User: A histidine on a helix, next to a strand with exposed backbone, marks this site on an acylphosphatase from Myxococcia. The binder is a nanobody.

Target: MRRIHAIVSGRVQGVSYRASTASEARRLGVTGWVRNLPDGRVELEAEGPDDQIAALVTWCHAGPPSAQVSGVAIEEREVTGKDTAFSVTR

Starting nanobody: QVKLQESGGGLVQPGGSLRLSCASSVPVFRIQFMGWYRQAPGKQRELVAGISKDLTTSYADSVKGRFTISRDDAKNTVFLQMNSLTTEDTAVYYCNALRVTPSSIKNYWGQGTQVTVSS

The two are predicted to dock like this:
Amino acid sequence: MRRIHAIVSGRVQGVSYRASTASEARRLGVTGWVRNLPDGRVELEAEGPDDQIAALVTWCHAGPPSAQVSGVAIEEREVTGKDTAFSVTR
Amino acid sequence: QVKLQESGGGLVQPGGSLRLSCASSVPVFRIQFMGWYRQAPGKQRELVAGISKDLTTSYADSVKGRFTISRDDAKNTVFLQMNSLTTEDTAVYYCNALRVTPSSIKNYWGQGTQVTVSS
Repeated sequence: MRRIHAIVSGRVQGVSYRASTASEARRLGVTGWVRNLPDGRVELEAEGPDDQIAALVTWCHAGPPSAQVSGVAIEEREVTGKDTAFSVTR
Repeated sequence: QVKLQESGGGLVQPGGSLRLSCASSVPVFRIQFMGWYRQAPGKQRELVAGISKDLTTSYADSVKGRFTISRDDAKNTVFLQMNSLTTEDTAVYYCNALRVTPSSIKNYWGQGTQVTVSS
């Protein structure tokens, strides 16, 4: 089990990035959340098995077809076990 | 630590071809994801092509059918074959690698290689 915090930069708001991220996370069985930041970036935290977290982060580099991702900044966090699903917040 | 070194950029006429290389300091078959990003003057950097550990590939719509990403485990290198180049492909091209180990998950970037498409 691993937990990550990621910041996705680029043209990533208004292109269904949050909804698509939640869909991919649920398909992978990863829990956590995704939200838009006021500065135009997307922020997420994700918790799950190592291979599933790696797959989700890989997907984040591409994103949905309308997105233009310029980077994915990743930090590891302590596993909490507090998320029961993957949700779009705020 | 992963060190990435790009090569193969240069000046080419429209319709021409180039092959970019990204050499890795760690075995490429162990890297979760490798990709090529590009940044044109005055624009944001964008993913152009990616290849995952299982050899699944992805491409930006603007390059589909013209660009091919591949991985050569013996040469420890990822390639981007770029055909039918146009002036809109002019950019600095950056290699990116997502390294996943038991102790870390990190992205690494190369220094970039310039591609210029000009008549």

How do they meet?

Reply: Numbering runs sequentially along each chain, with no antibody scheme. The target's His61 touches the binder's Phe33, Tyr37 and Asn107. CDR3 covers the neighboring helix and strand surface, while the framework lies along target Val69 and Ser70. All structures and binding effects here are computed, and none has been tested experimentally.

User: The first step edits the binder's CDR3 with Asn107→Glu. What happens?

Reply: Computed binding goes down sharply. Asn107 hydrogen-bonds to target His61 and the backbone of Val72. Glutamate is longer and cannot donate a hydrogen bond, which may explain why no reliable complex emerges.

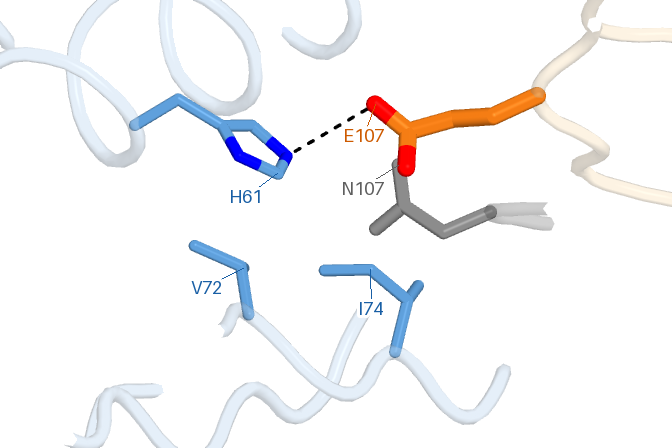
Asn107→Glu near target His61, Val72 and Ile74, with the old side chain gray, the new one orange and target residues blue. In every panel, a dashed line is a polar contact in that particular model; the text goes by what most predictions agree on, which may be fewer bonds.

User: And Asn107→Pro?

Reply: It ranks far worse, with no dependable placement on the target. Proline lacks the amide that makes those bonds, and it may also bend the loop.

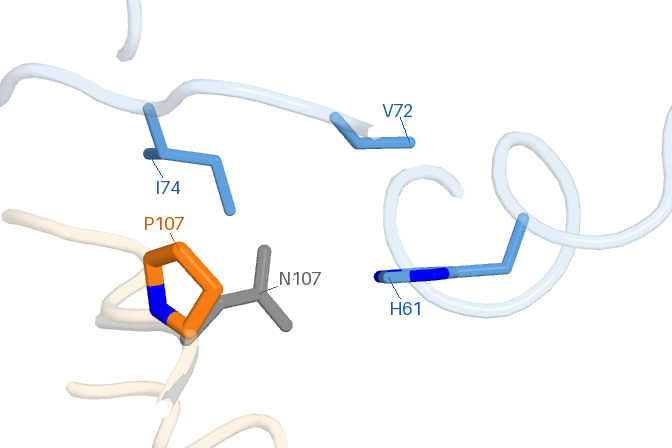
Asn107→Pro, superimposed on the earlier pose, near target His61, Val72 and Ile74.

User: What about Ser58→Asn in CDR2 with Leu98→Phe in CDR3?

Reply: The pair brings a predicted gain and becomes the best design so far. Leu98 packs against target Val57, and the larger phenylalanine also reaches Ala54, plausibly covering more nonpolar helix surface. The binder's Asn58 only grazes target Ala62, where serine had no lasting contact. Neighboring contacts shift too, and neither edit can take sole credit.

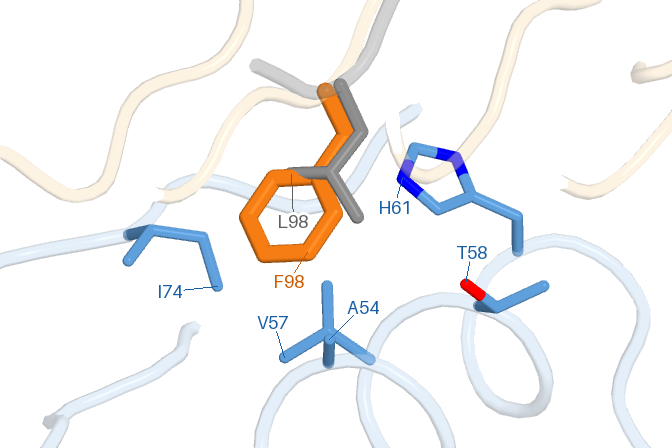
Leu98→Phe among target Ala54, Val57, Thr58, His61 and Ile74.

User: From there, Thr101→Glu and Asn107→Gln, both in CDR3?

Reply: The predicted effect is negative. Both positions keep their hydrogen bonds, to target Arg2 and Val72 respectively. However, the binder's Phe33 loses target Thr58, and its Tyr37 loses His61 and Ser70. New contacts elsewhere apparently fail to compensate.

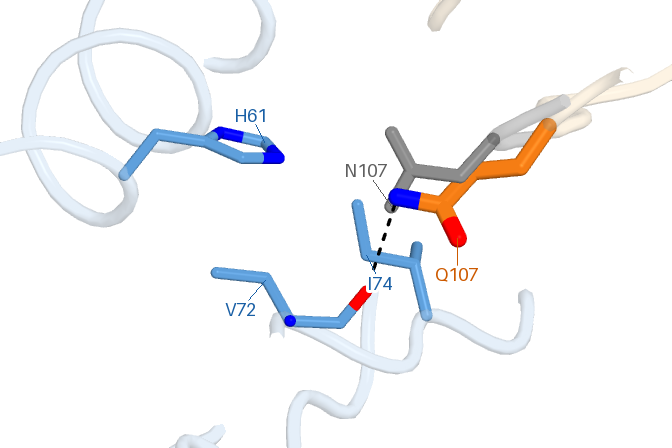
Asn107→Gln beside target His61, Val72 and Ile74.

User: Phe98→Leu with Ser104→Gly?

Reply: That is a large predicted loss, and the binding mode becomes uncertain. It removes the ring against target Ala54 and Val57, plus a serine that brushes Arg2 and Glu76. The starting design docks with leucine, so added CDR3 flexibility from glycine may contribute.

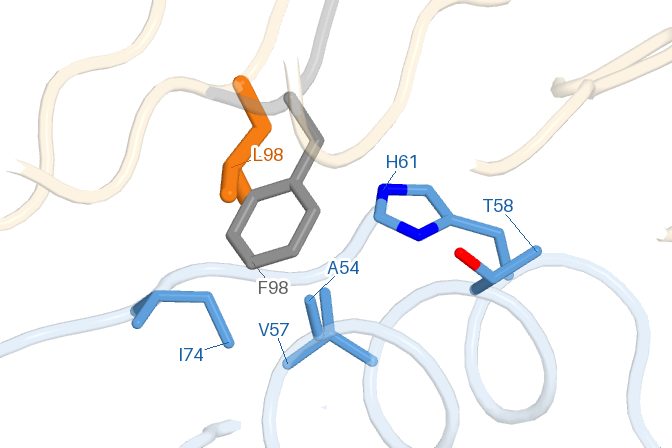
Phe98→Leu facing target Ala54, Val57, Thr58, His61 and Ile74.

User: What does Arg99→Tyr do in CDR3?

Reply: Computed binding goes up, making this the best design so far. Neither side chain makes steady contact with the target. Yet the binder's Gln32 gains a hydrogen bond to target Thr58, and Phe98 extends onto Thr58 and His61, while Tyr37 loses its bond to His61. The tyrosine may act indirectly by reshaping the loop.

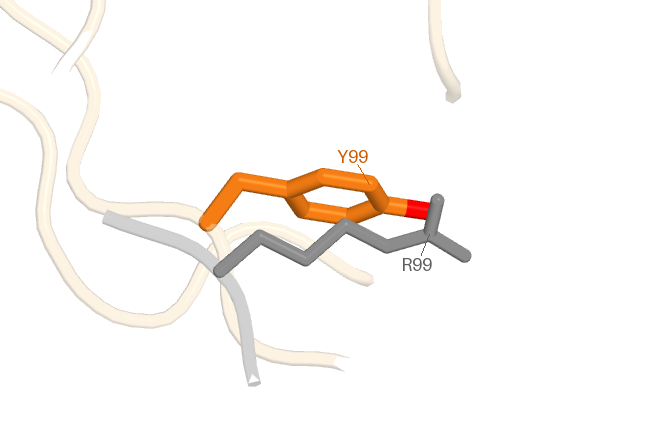
Arg99→Tyr, with no target residue close enough to draw.

User: Further along CDR3, Ile105→Pro?

Reply: The predicted effect is strongly negative, leaving no trustworthy pose. Ile105 nestles among target Arg2, Ile4, Ile74 and Glu76. Proline is shorter and restricts the backbone, so it probably cannot fill this strand surface.

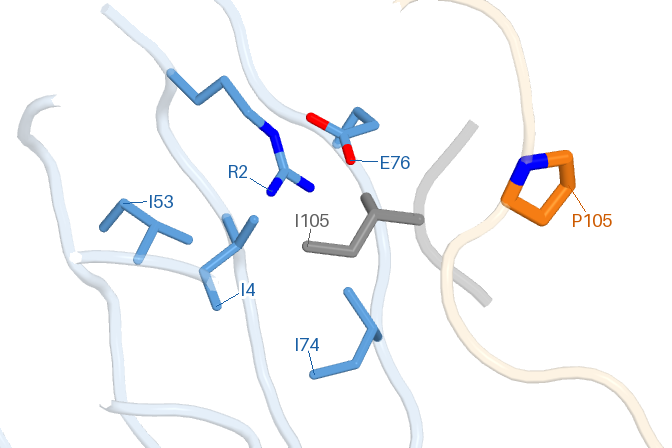
Ile105→Pro near target Arg2, Ile4, Ile53, Ile74 and Glu76.

User: Phe33→His in CDR1 with Pro102→Leu in CDR3?

Reply: Together they rank far worse and yield no reliable complex. Phe33 rests on target Thr58 and His61, while Pro102's backbone bonds to Arg2. A more polar ring or a looser loop could be responsible.

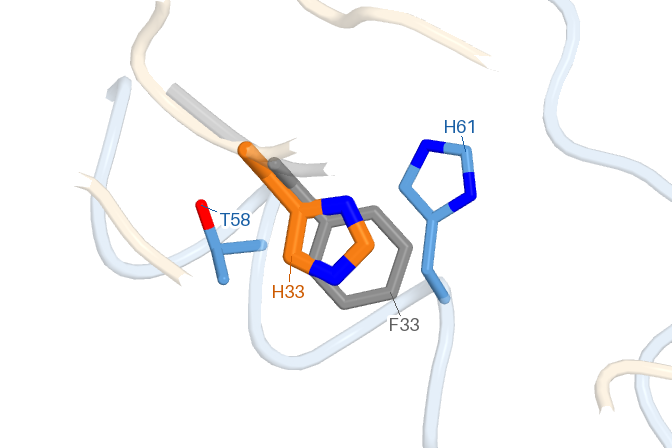
Phe33→His beside target Thr58 and His61.

User: Phe98→Leu with Asn107→Leu?

Reply: Computed binding falls steeply, and the model cannot place the binder with confidence. In the best design so far, both residues touch target His61, and Asn107 bonds to it and to Val72. Leucines offer neither the broad ring nor those hydrogen bonds.

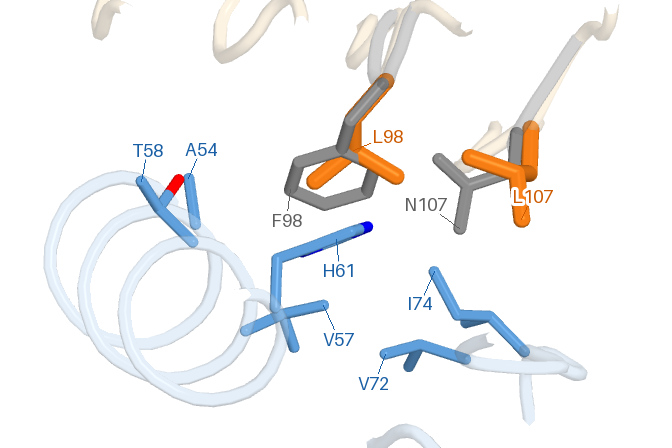
Phe98→Leu and Asn107→Leu, superimposed on the earlier pose, near target Ala54, Val57, Thr58, His61, Val72 and Ile74.

User: Suppose Phe33→Asp comes with Asn107→Phe?

Reply: The result is a large predicted loss, without a settled pose. A charge replaces the ring on target Thr58 and His61, and a ring replaces the hydrogen-bonding amide. Either mismatch might be enough.

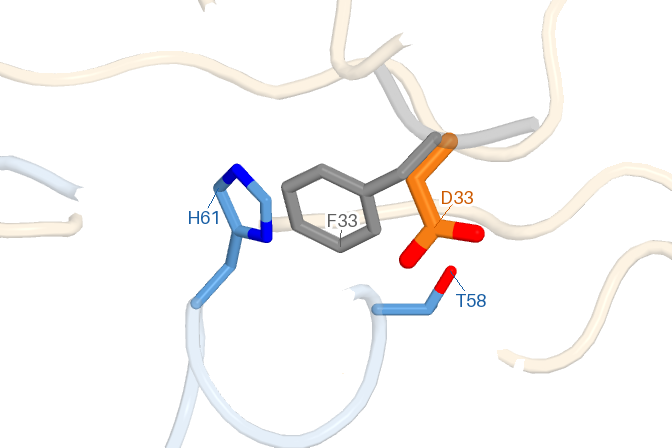
Phe33→Asp, superimposed on the earlier pose, near target Thr58 and His61.

User: Pro102→Glu and Asn107→Glu?

Reply: This variant ranks far worse, and its docking is uncertain. Glu107 already fares badly alone in the starting design. Losing proline might also loosen the turn that meets target Arg2, but that effect cannot be separated.

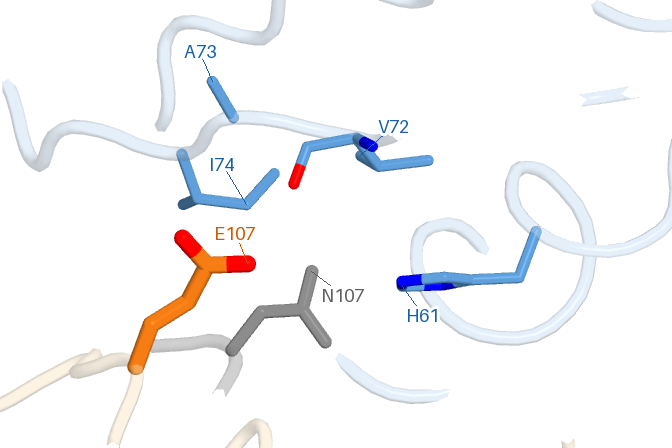
Asn107→Glu near target His61, Val72, Ala73 and Ile74.

User: How about Asn107→Asp alone?

Reply: Computed binding drops sharply, with no convincing pose. Aspartate matches asparagine in size but adds a negative charge and lacks the donor that probably bonds to target Val72's backbone. In this setting, the swap seems costly.

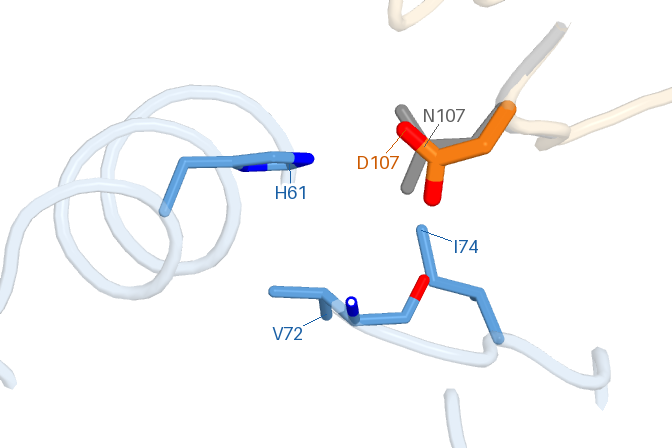
Asn107→Asp, superimposed on the earlier pose, near target His61, Val72 and Ile74.

User: Thr56→Gly in CDR2?

Reply: It ranks worse. Neither residue holds a contact with the target, but the binder's Gln32 lets go of target Ala54 and Thr58, and its Arg45 stops packing on Ser70. Local contacts don't explain this, though glycine may loosen CDR2.

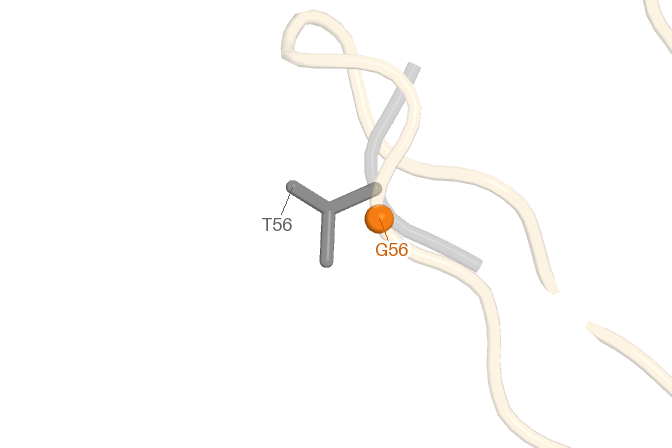
Thr56→Gly, with no target residue close enough to draw.

User: Asn58→Ser with Ser104→Asp?

Reply: The predicted loss is large. The binder's position 58 gives up its faint contact with target Ala62, and Asp104 only skims Arg2, as serine does. Gln32 and Phe98 lose target Thr58, and Phe98 also loses His61. That weaker hold on the helix may outweigh new framework contacts with His61.

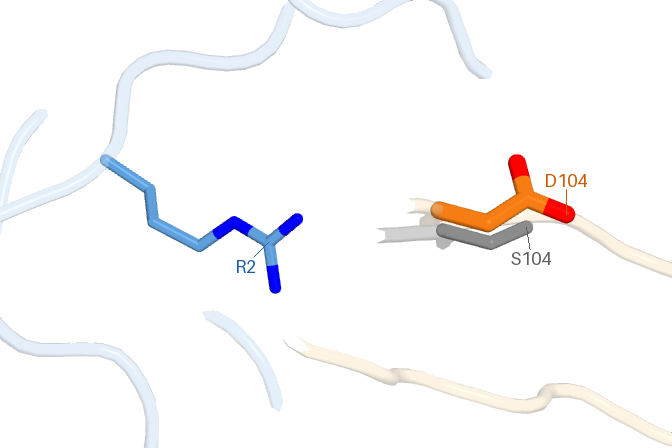
Ser104→Asp beside target Arg2.

User: Gln32→Tyr in CDR1 with Asn107→Ser?

Reply: The predicted effect is heavily negative. Tyrosine adds hydrogen bonds to target Arg2 and Asp50, but the short Ser107 loses His61 and hardly reaches Val72. The binder's Pro102 also loses its bond to Arg2. New bonds at one spot need not improve the whole interface.

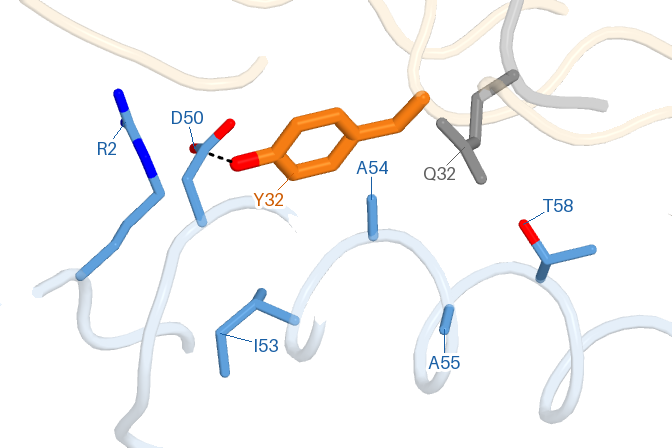
Gln32→Tyr among target Arg2, Asp50, Ile53, Ala54, Ala55 and Thr58.

User: Ser52→Lys in CDR2 with Asn107→Asp?

Reply: This ranks better and becomes the best design so far. Lys52 packs on target Thr58, which serine scarcely reaches. Asp107 keeps the hydrogen bond and packing with His61 but drops the bond to Val72. Since Asp107 alone is a large predicted loss on the same design, lysine makes the difference, perhaps through added packing or charge balance. Its effect without Asp107 is unknown.

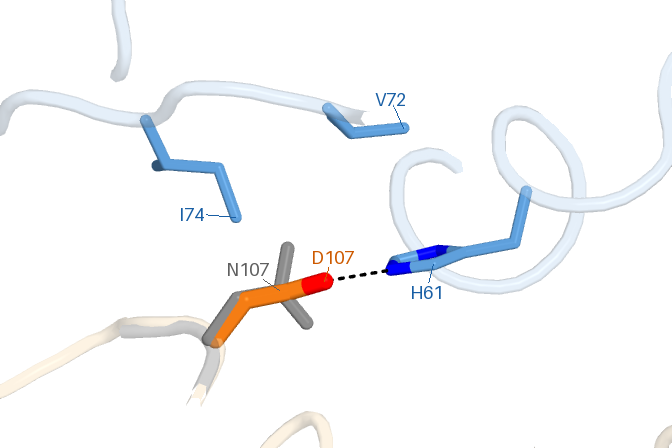
Asn107→Asp beside target His61, Val72 and Ile74.

User: On that design, Phe33→Ile and Thr101→Ser?

Reply: Computed binding goes down substantially. Ile33 still touches target Thr58 and His61, and Ser101 keeps the backbone bond to Arg2. But the binder's Gln32, Gln44 and Arg45 lose packing on target Ala54, Gly10 and Ser70 respectively. The smaller side chains may seat the nanobody differently.

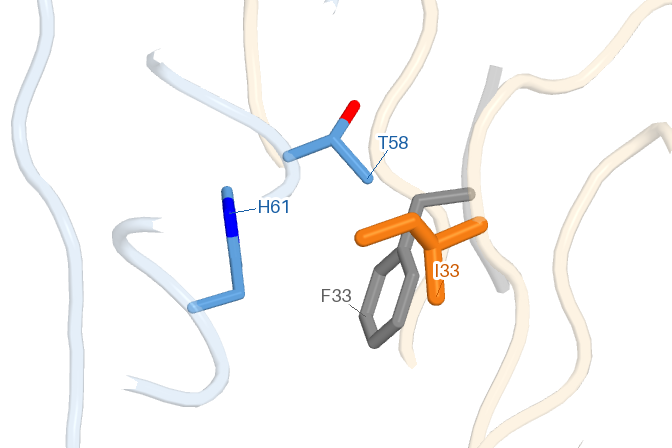
Phe33→Ile against target Thr58 and His61.

User: Phe33→Thr with Phe98→Gln?

Reply: It ranks far worse, and the nanobody adopts a different pose. Both polar replacements leave the target's helix for Pro38, with Thr33 also touching Asp39. This suggests that the rings help anchor the original placement.

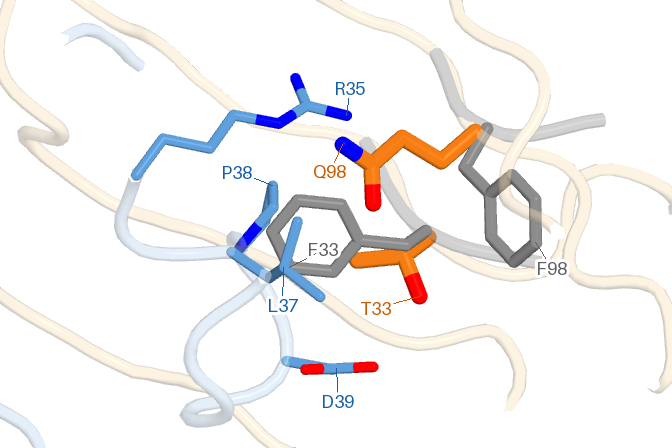
Phe33→Thr and Phe98→Gln, with the old binder superimposed on the new pose, near target Arg35, Leu37, Pro38 and Asp39.

User: Which design comes out best overall?

Reply: The one carrying Ser52→Lys, Ser58→Asn, Leu98→Phe, Arg99→Tyr and Asn107→Asp. It ranks far better than the start, with a confidently predicted interface.

Final nanobody: QVKLQESGGGLVQPGGSLRLSCASSVPVFRIQFMGWYRQAPGKQRELVAGIKKDLTTNYADSVKGRFTISRDDAKNTVFLQMNSLTTEDTAVYYCNAFYVTPSSIKDYWGQGTQVTVSS

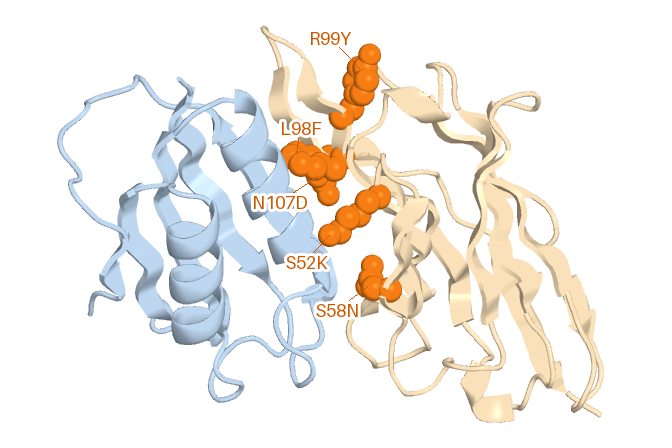
The whole final complex, with the target pale blue, the binder pale orange and side chains that differ from the start as orange spheres.

User: What does this target want from a binder?

Reply: The predictions favor broad packing on the target's helix from Ala54 to His61, supplied by aromatic rings at binder positions 33 and 98, with Gln32 and Lys52 meeting target Thr58. They favor a short hydrogen-bonding side chain at binder position 107, facing His61: asparagine, or aspartate when Lys52 accompanies it.

On the target's strands, they favor the binder's hydrophobic Ile105 against Ile4 and Ile74, backbone bonds from Thr101 and Pro102 to Arg2, and framework contacts along Val69 and Ser70. Away from the interface, the binder's Tyr99 and Thr56 are worth keeping.

The edits to avoid are proline at 105 or 107, glutamate at 107 and glycine at 56. Smaller or polar replacements for the two rings also look unfavorable, although those appear only in paired edits.